# Nanobody against a RelE/ParE family toxin from Aeromonas

The target was a type II toxin-antitoxin system toxin of the RelE/ParE family, from Aeromonas; the sequence shown may be one domain of it. In bacteria, such toxins are held in check by a partner antitoxin.

Target sequence: MNQYYNVQLTDTAINSLAICQNYKAKQLGGDFVAAKAAIAALATSAQNDLASRPLSFPLCMTAVEYGMDNVRERISKDGYRTLFTLDEGTNTVYITLVLHQKQNIVQALYTHCIIR

The binder was a nanobody, a single antibody domain that reaches its target mainly through three loops, CDR1 to CDR3. Numbering is sequential along each chain, not an antibody scheme.

Starting design: QVQLQESGGGLVQPGGSLRLSCAASGLLFYLGLMGWFRQAPGKEREFVAMINYDASRIDYADSVKGRFTISRDNGKNTVYLQMDSLKPEDTAVYYCAATENYTPEYRDPSEYSSWGQGTQVTVSS

Backbone model:
Amino acid sequence: MNQYYNVQLTDTAINSLAICQNYKAKQLGGDFVAAKAAIAALATSAQNDLASRPLSFPLCMTAVEYGMDNVRERISKDGYRTLFTLDEGTNTVYITLVLHQKQNIVQALYTHCIIR
Amino acid sequence: QVQLQESGGGLVQPGGSLRLSCAASGLLFYLGLMGWFRQAPGKEREFVAMINYDASRIDYADSVKGRFTISRDNGKNTVYLQMDSLKPEDTAVYYCAATENYTPEYRDPSEYSSWGQGTQVTVSS
């Protein structure tokens, strides 16, 4: 039995996707059209997975080390992390941050006020 | 933010066809869901069709299923509504709508954060 969740992107997640587009464009030799398409596909794949099976993804251990035990992560085949939380009371997934695994996750968590 | 512009409306005889287009613009890729809604005079805005970015999720209102087809061209950042076998009951202003979120309640207009200005479709004998 499949249950579908609401999947909402926070403003920080939307902003972080723009950063991911720039990072991907650099990897693609400045091809921003291809980068936008790749990041849109990444975000769509994450939304589809998180709408149907958010609990199949593990806790983000970096966030756990900073005292946050409610942050989970999905990692794509090409190394993009989607950080999210789940509110089971409202069946809602909140995507809070998207970044490439080579980016400094601790600095990103501080920058976006996810940890203090 | 996403800006939406509908086109393709007009006057058509019953049994005829129209194709609506919804062009999206903005700096960020459109995420989540895009939908078509319609509003006849004196009635509330009602769901017509929905599509997500990769077309892996598509749904239609029962009243249009089999007659209308939603599609998208992501290279042009445009969503289409092909309307065949049009009936006088299809007369309405048709609106394109968008949200960056996924929601199981995609038939509810309040779930959409961006709207076009609407395009009039009139089906008269």

Everything below about structure or binding was computed; nothing was measured in a laboratory.

## How the starting design sat

The modelled nanobody covered a helical face of the toxin and the edge of a neighbouring strand. In CDR1, L28 rested on the target's I14, L31 packed against L9, L17 and A43, and the backbone of G32 hydrogen-bonded to Q47. In CDR2, Y53 lay over A40 and T44, D54 touched T44, and S56 and R57 hydrogen-bonded to N48, with R57 also packing on Y4. CDR3 followed the target strand: Y102 paired backbone to backbone with V7 and packed on Y4, V7 and A51, while N101 packed on Q8 and used its side chain to hydrogen-bond to the backbone of L9. E100 reached Q47 through its backbone, T103 hydrogen-bonded to N6, and P104 packed on Y4, Y5 and N6.

## CDR2 above A40 and T44

The first mutant carried Y53N, replacing the tyrosine that packed on the target's A40 and T44. It was predicted to weaken binding greatly, and the starting design remained the working design. The model gave no placement reliable enough to describe new contacts. Asparagine is smaller and more polar than tyrosine, so lost packing on A40 is a plausible reason.

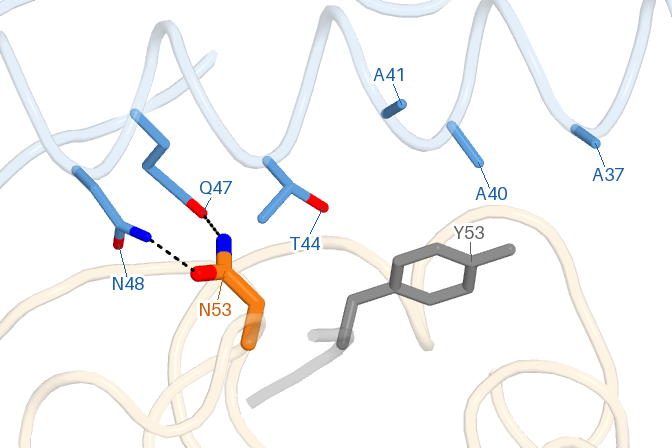
Y53N near target residues A40, T44 and N48, with the old side chain in gray, the new one in orange and the target's residues in blue. In every panel, a dashed line is a polar contact in that particular model; some don't hold up in repeat predictions, and the text doesn't count them.

Another mutant combined F29Q, Y53I and E100Q. F29 made only slight contact with the target's K36, Y53 packed on A40 and T44, and E100 hydrogen-bonded to Q47 through its backbone. The mutant ranked far worse, and the working design was kept. With no dependable placement and three replacements together, the loss cannot be assigned to any one of them.

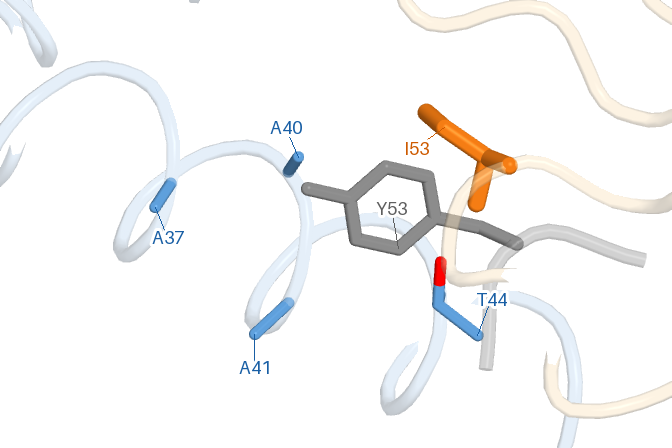
Y53I near target residues A37, A40, A41 and T44.

Y53F was then tested alone, keeping the aromatic ring over A40 and T44 but removing its hydroxyl. The modelled interface deteriorated greatly, so Y53 stayed. No trustworthy new contacts were available. The listed contacts of Y53 were packing only, so they do not explain why losing a hydroxyl should cost so much.

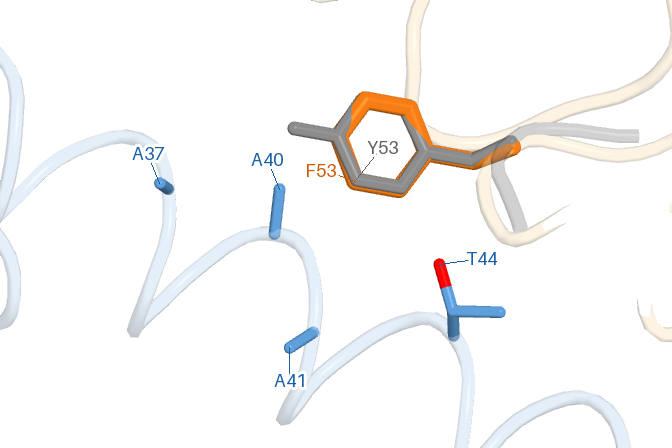
Y53F near target residues A37, A40, A41 and T44.

## CDR3 along the L9 strand, with G32 beside it

The next mutant paired G32Q with N101I. G32 held the target's Q47 through its backbone; N101 packed on Q8 and hydrogen-bonded to the backbone of L9. Binding was predicted to weaken greatly, and neither replacement was carried forward. The new arrangement could not be modelled with confidence, and the pair alone does not show which change mattered.

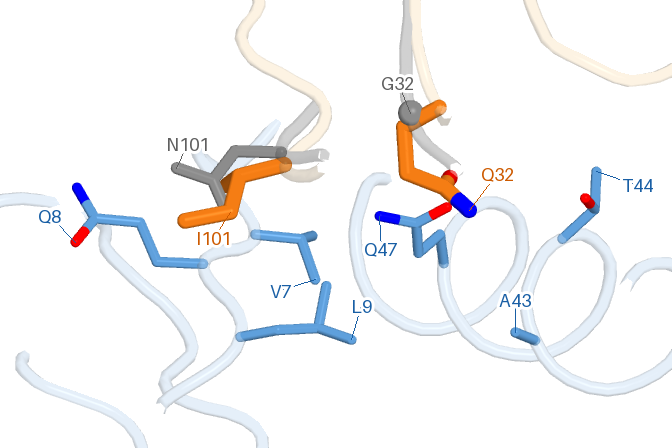
G32Q and N101I laid onto the earlier design's pose, near target residues L9, T44 and Q47.

N101I was also made on its own, with G32 intact. This mutant too ranked far worse, leaving the working design unchanged. Again, its contacts could not be resolved. Isoleucine's side chain cannot hydrogen-bond, so the lost link to the backbone of L9 is the likely reason, and N101I by itself is enough to account for a large predicted loss.

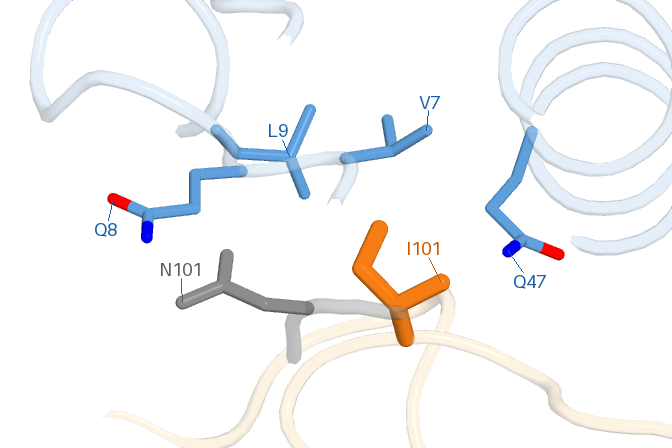
N101I near target residues V7, Q8, L9 and Q47.

## CDR1 against the helices, and position 57

F29V and R57Y came together in the next mutant. F29 only grazed the target's K36, while R57 packed on Y4 and hydrogen-bonded to N48. The mutant was predicted to bind far more weakly and was set aside. No firm placement emerged, so the contacts do not explain the drop or divide it between the two replacements.

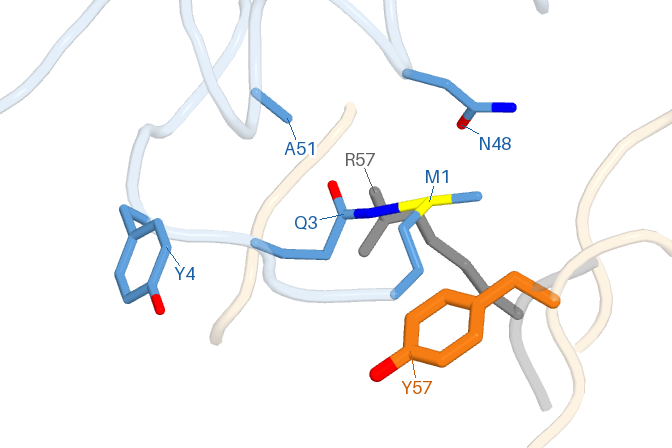
R57Y near target residues Q3, Y4, N48 and A51.

Another double mutant carried F29L and L31F. Its old residues were F29, with its slight touch on K36, and L31, packed on the target's L9, L17 and A43. It ranked better and became the working design. F31 kept those three contacts, added A40, and hydrogen-bonded to T44 through its backbone; L29 had no steady contact. Elsewhere, Y53 gained packing on A41 and D54 a hydrogen bond to N48, while G32 lost its bond to Q47 and R57 its packing on Y4. The larger aromatic side chain at 31 probably filled the greasy surface better, though the two replacements were not separated.

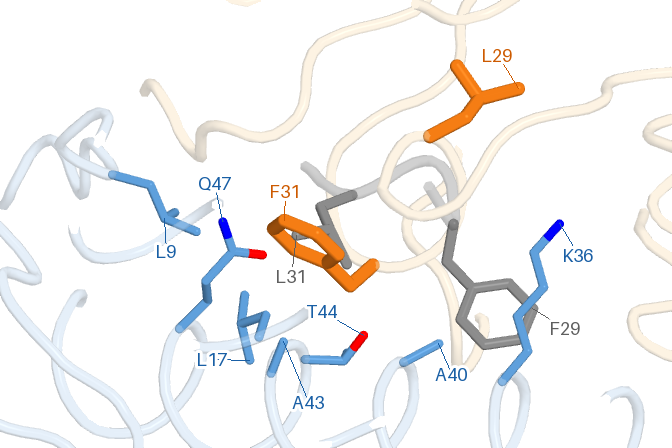
F29L and L31F near target residues L9, L17, K36, A40, A43 and T44.

R57I followed as a single replacement. In this working design, R57 packed on the target's Q3. The modelled interface improved, and I57 was carried forward. Isoleucine kept the packing on Q3, while Y102 gained a hydrogen bond to the backbone of Q3 and packing on Q47. Exchanging a charged side chain for a compact greasy one may have suited this contact, which made no use of the charge.

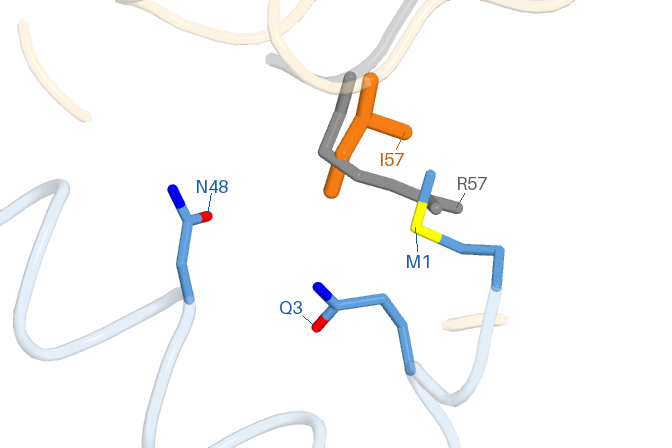
R57I near target residues M1, Q3 and N48.

## One replacement in each loop

Y30I, Y53G and P104R were combined, one in each CDR. Y30 lightly touched the target's A40, Y53 packed on A40 and T44, and P104 packed on Y4, Y5 and N6. This mutant was predicted to strengthen binding, and all three replacements joined the working design. I30 had no steady contact and G53 only brushed T44, but R104 packed on Y4 and hydrogen-bonded to N6 through its backbone. In CDR1, the backbones of G26 and L27 now bonded to K36 and Q21, and L29 packed on K36. In exchange, L28 lost I14, Y102 its bond to Q3, and T103 its bond to N6. The new CDR1 contacts may have outweighed these losses, but no single replacement can claim the gain.

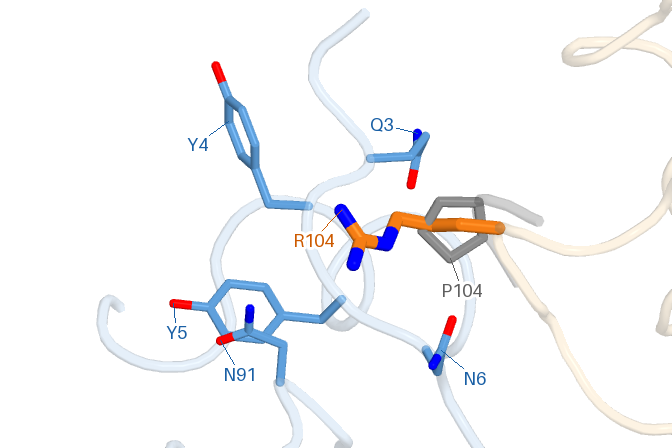
P104R near target residues Q3, Y4, Y5 and N6.

## The K36 end of the helix, and the strand

L29I, E100R and N101L were made together. L29 now packed on the target's K36, A37 and A40; E100 packed on I14 and held Q47 through its backbone; N101 packed on Q8 and bonded to the backbone of L9. The mutant ranked far worse and was not kept. The whole pose shifted. R100 formed a salt bridge with D11 and contacted L9, including a backbone pairing, but L101 kept only Q8, and I29 had no steady contact. The backbone bonds from G26 and L27 also disappeared. The new salt bridge apparently did not repay the broader loss of contacts.

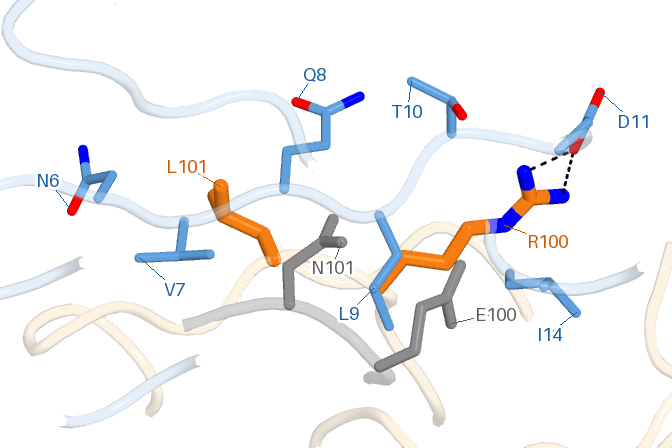
E100R and N101L near target residues Q8, L9, D11 and I14.

The next mutant joined L29D, G53S and Y102F. L29 packed on K36, A37 and A40, G53 barely met T44, and Y102 packed on Q3, Q47 and A51 while pairing by backbone with V7. It ranked worse, though without a collapse of the modelled pose, and the working design stood. D29 formed a salt bridge with K36, S53 packed on T44 and bonded to N48, and F102 kept the V7 pairing, exchanging Q3 for Y4 and Y5. However, F31 lost L9 and L17, and L27 lost Q21. The added polar contacts probably did not make up for the lost greasy packing.

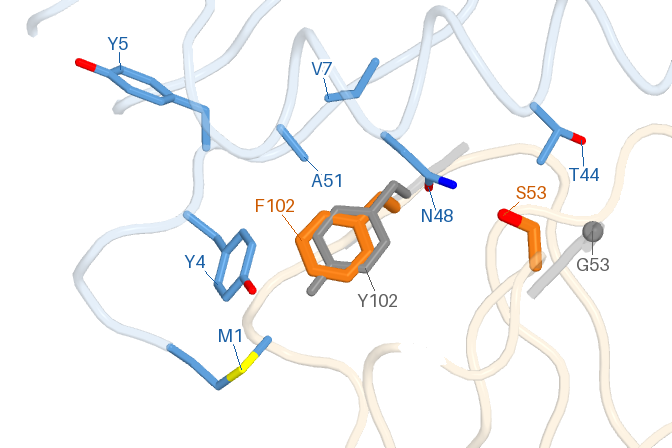
G53S and Y102F near target residues Y4, Y5, T44, N48 and A51.

## G32, L29 and R104 in combination

G32A was paired with R104K. G32 now made only a faint contact with the target's Q47, while R104 packed on Y4 and bonded to N6 through its backbone. Binding was predicted to weaken greatly, and both original residues stayed. The model offered no reliable placement. Lysine preserves the positive charge of R104, so loss of charge cannot be the reason; the two effects remain unseparated.

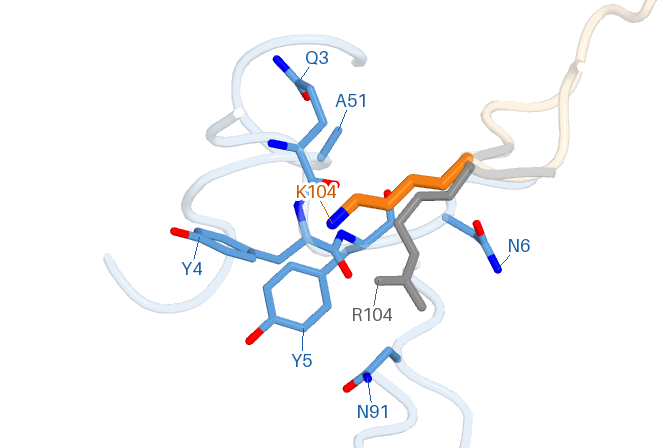
R104K laid onto the earlier design's pose, near target residues Q3, Y4, Y5 and N6.

L29F, G53W and R104T formed a triple mutant. The residues replaced were L29 on K36, A37 and A40, G53 at the edge of T44, and R104 on Y4 and N6. It ranked far worse, and the working design was retained. Without a dependable pose, the contacts cannot show whether the larger rings at 29 and 53 or the loss of arginine did the damage.

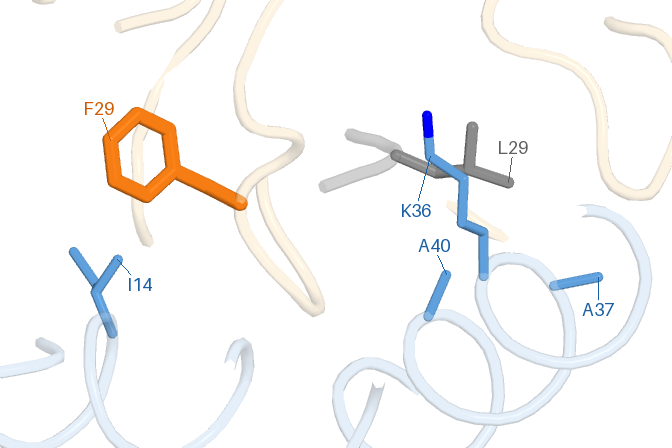
L29F laid onto the earlier design's pose, near target residues I14, K36, A37 and A40.

L27A and L29P then altered CDR1 alone. L27 reached the target's Q21 through its backbone, and L29 packed on K36, A37 and A40. The modelled interface deteriorated greatly, so both leucines remained. New contacts could not be assigned. Both replacements shorten a greasy side chain and proline also stiffens the backbone, which may have disturbed this loop.

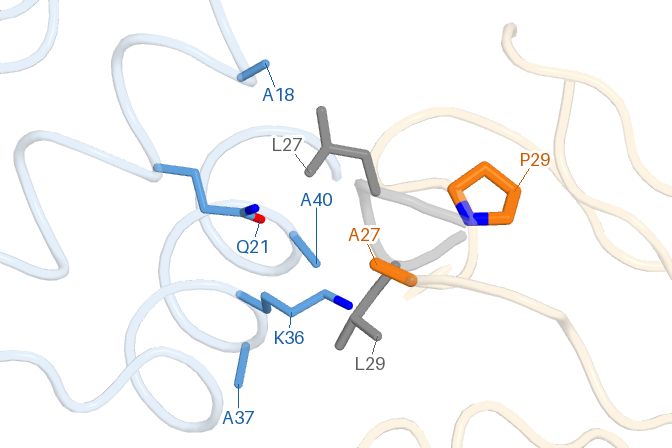
L27A and L29P laid onto the earlier design's pose, near target residues Q21, K36, A37 and A40.

N101E, R104I and S113A were combined in CDR3. N101 packed on Q8 and bonded to the backbone of L9, R104 held Y4 and N6, and S113 had no steady contact with the target. This mutant was predicted to bind far more weakly, and none of its replacements was adopted. No trustworthy pose was found, so the cause stays open.

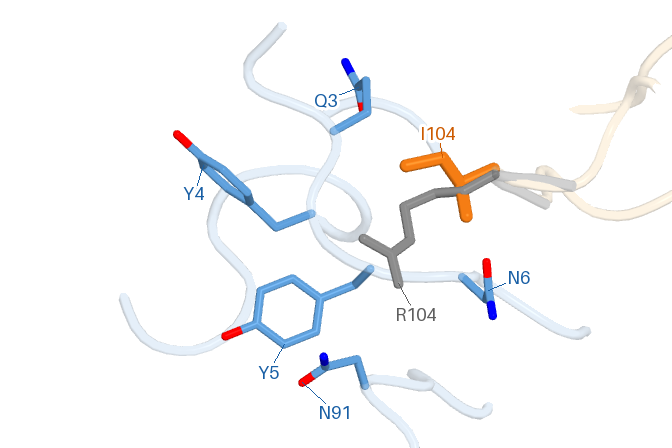
R104I laid onto the earlier design's pose, near target residues Y4, Y5, N6 and N91.

The last mutant carried L29V and G32Y. L29 packed on K36, A37 and A40, and G32 lay close to Q47 with little contact. It ranked far worse, leaving the working design as it was. The new contacts were unresolved. Valine is shorter than leucine and tyrosine much larger than glycine, so either poorer packing or crowding is possible.

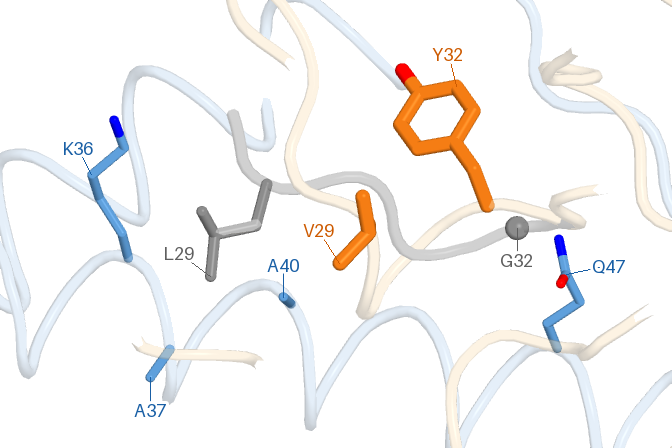
L29V and G32Y laid onto the earlier design's pose, near target residues K36, A37, A40 and Q47.

## The final design

The best design was therefore the one carrying F29L, L31F, R57I, Y30I, Y53G and P104R. It ranked far better than the starting design, with a confidently predicted interface.

Final design: QVQLQESGGGLVQPGGSLRLSCAASGLLLIFGLMGWFRQAPGKEREFVAMINGDASIIDYADSVKGRFTISRDNGKNTVYLQMDSLKPEDTAVYYCAATENYTREYRDPSEYSSWGQGTQVTVSS

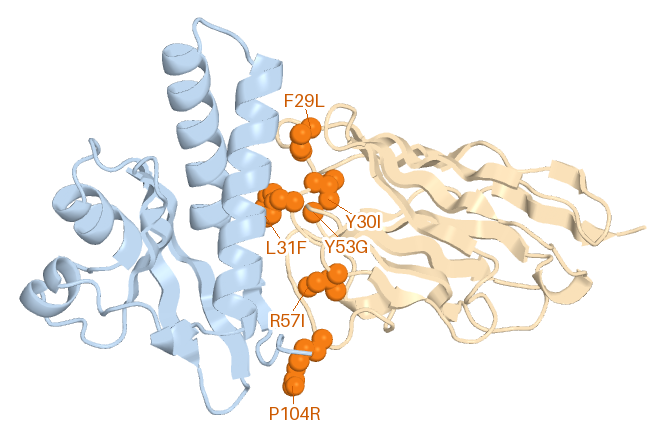
The whole final complex, with the target in pale blue, the binder in pale orange and the side chains that differ from the start as orange spheres.

## What this target wants from a binder

The predictions favor a greasy CDR1 against the target's helices. F31 covers L9, L17, A40 and A43, and L29 packs on K36, A37 and A40. Isoleucine, valine, phenylalanine, proline and aspartate at 29 all ranked worse than leucine, but always alongside other replacements. Glycine looks safest at 32, with the same reservation.

In CDR3, N101 has the clearest support: its side chain suits the exposed backbone of L9, and isoleucine alone was costly. Leucine and glutamate fared no better in combinations. Y102 pairs with V7, and R104 meets Y4 and N6; lysine, threonine and isoleucine at 104 are all doubtful, though never tested alone.

In CDR2, a compact greasy residue suits position 57, where isoleucine improved the prediction by itself, while N52, D54 and S56 supply polar contacts to N48. Position 53 depends on its surroundings: tyrosine mattered in the starting design, yet glycine was accepted with other changes. The predictions advise against trading greasy packing for a new salt bridge, or changing several contact residues at once when the aim is to learn which one matters.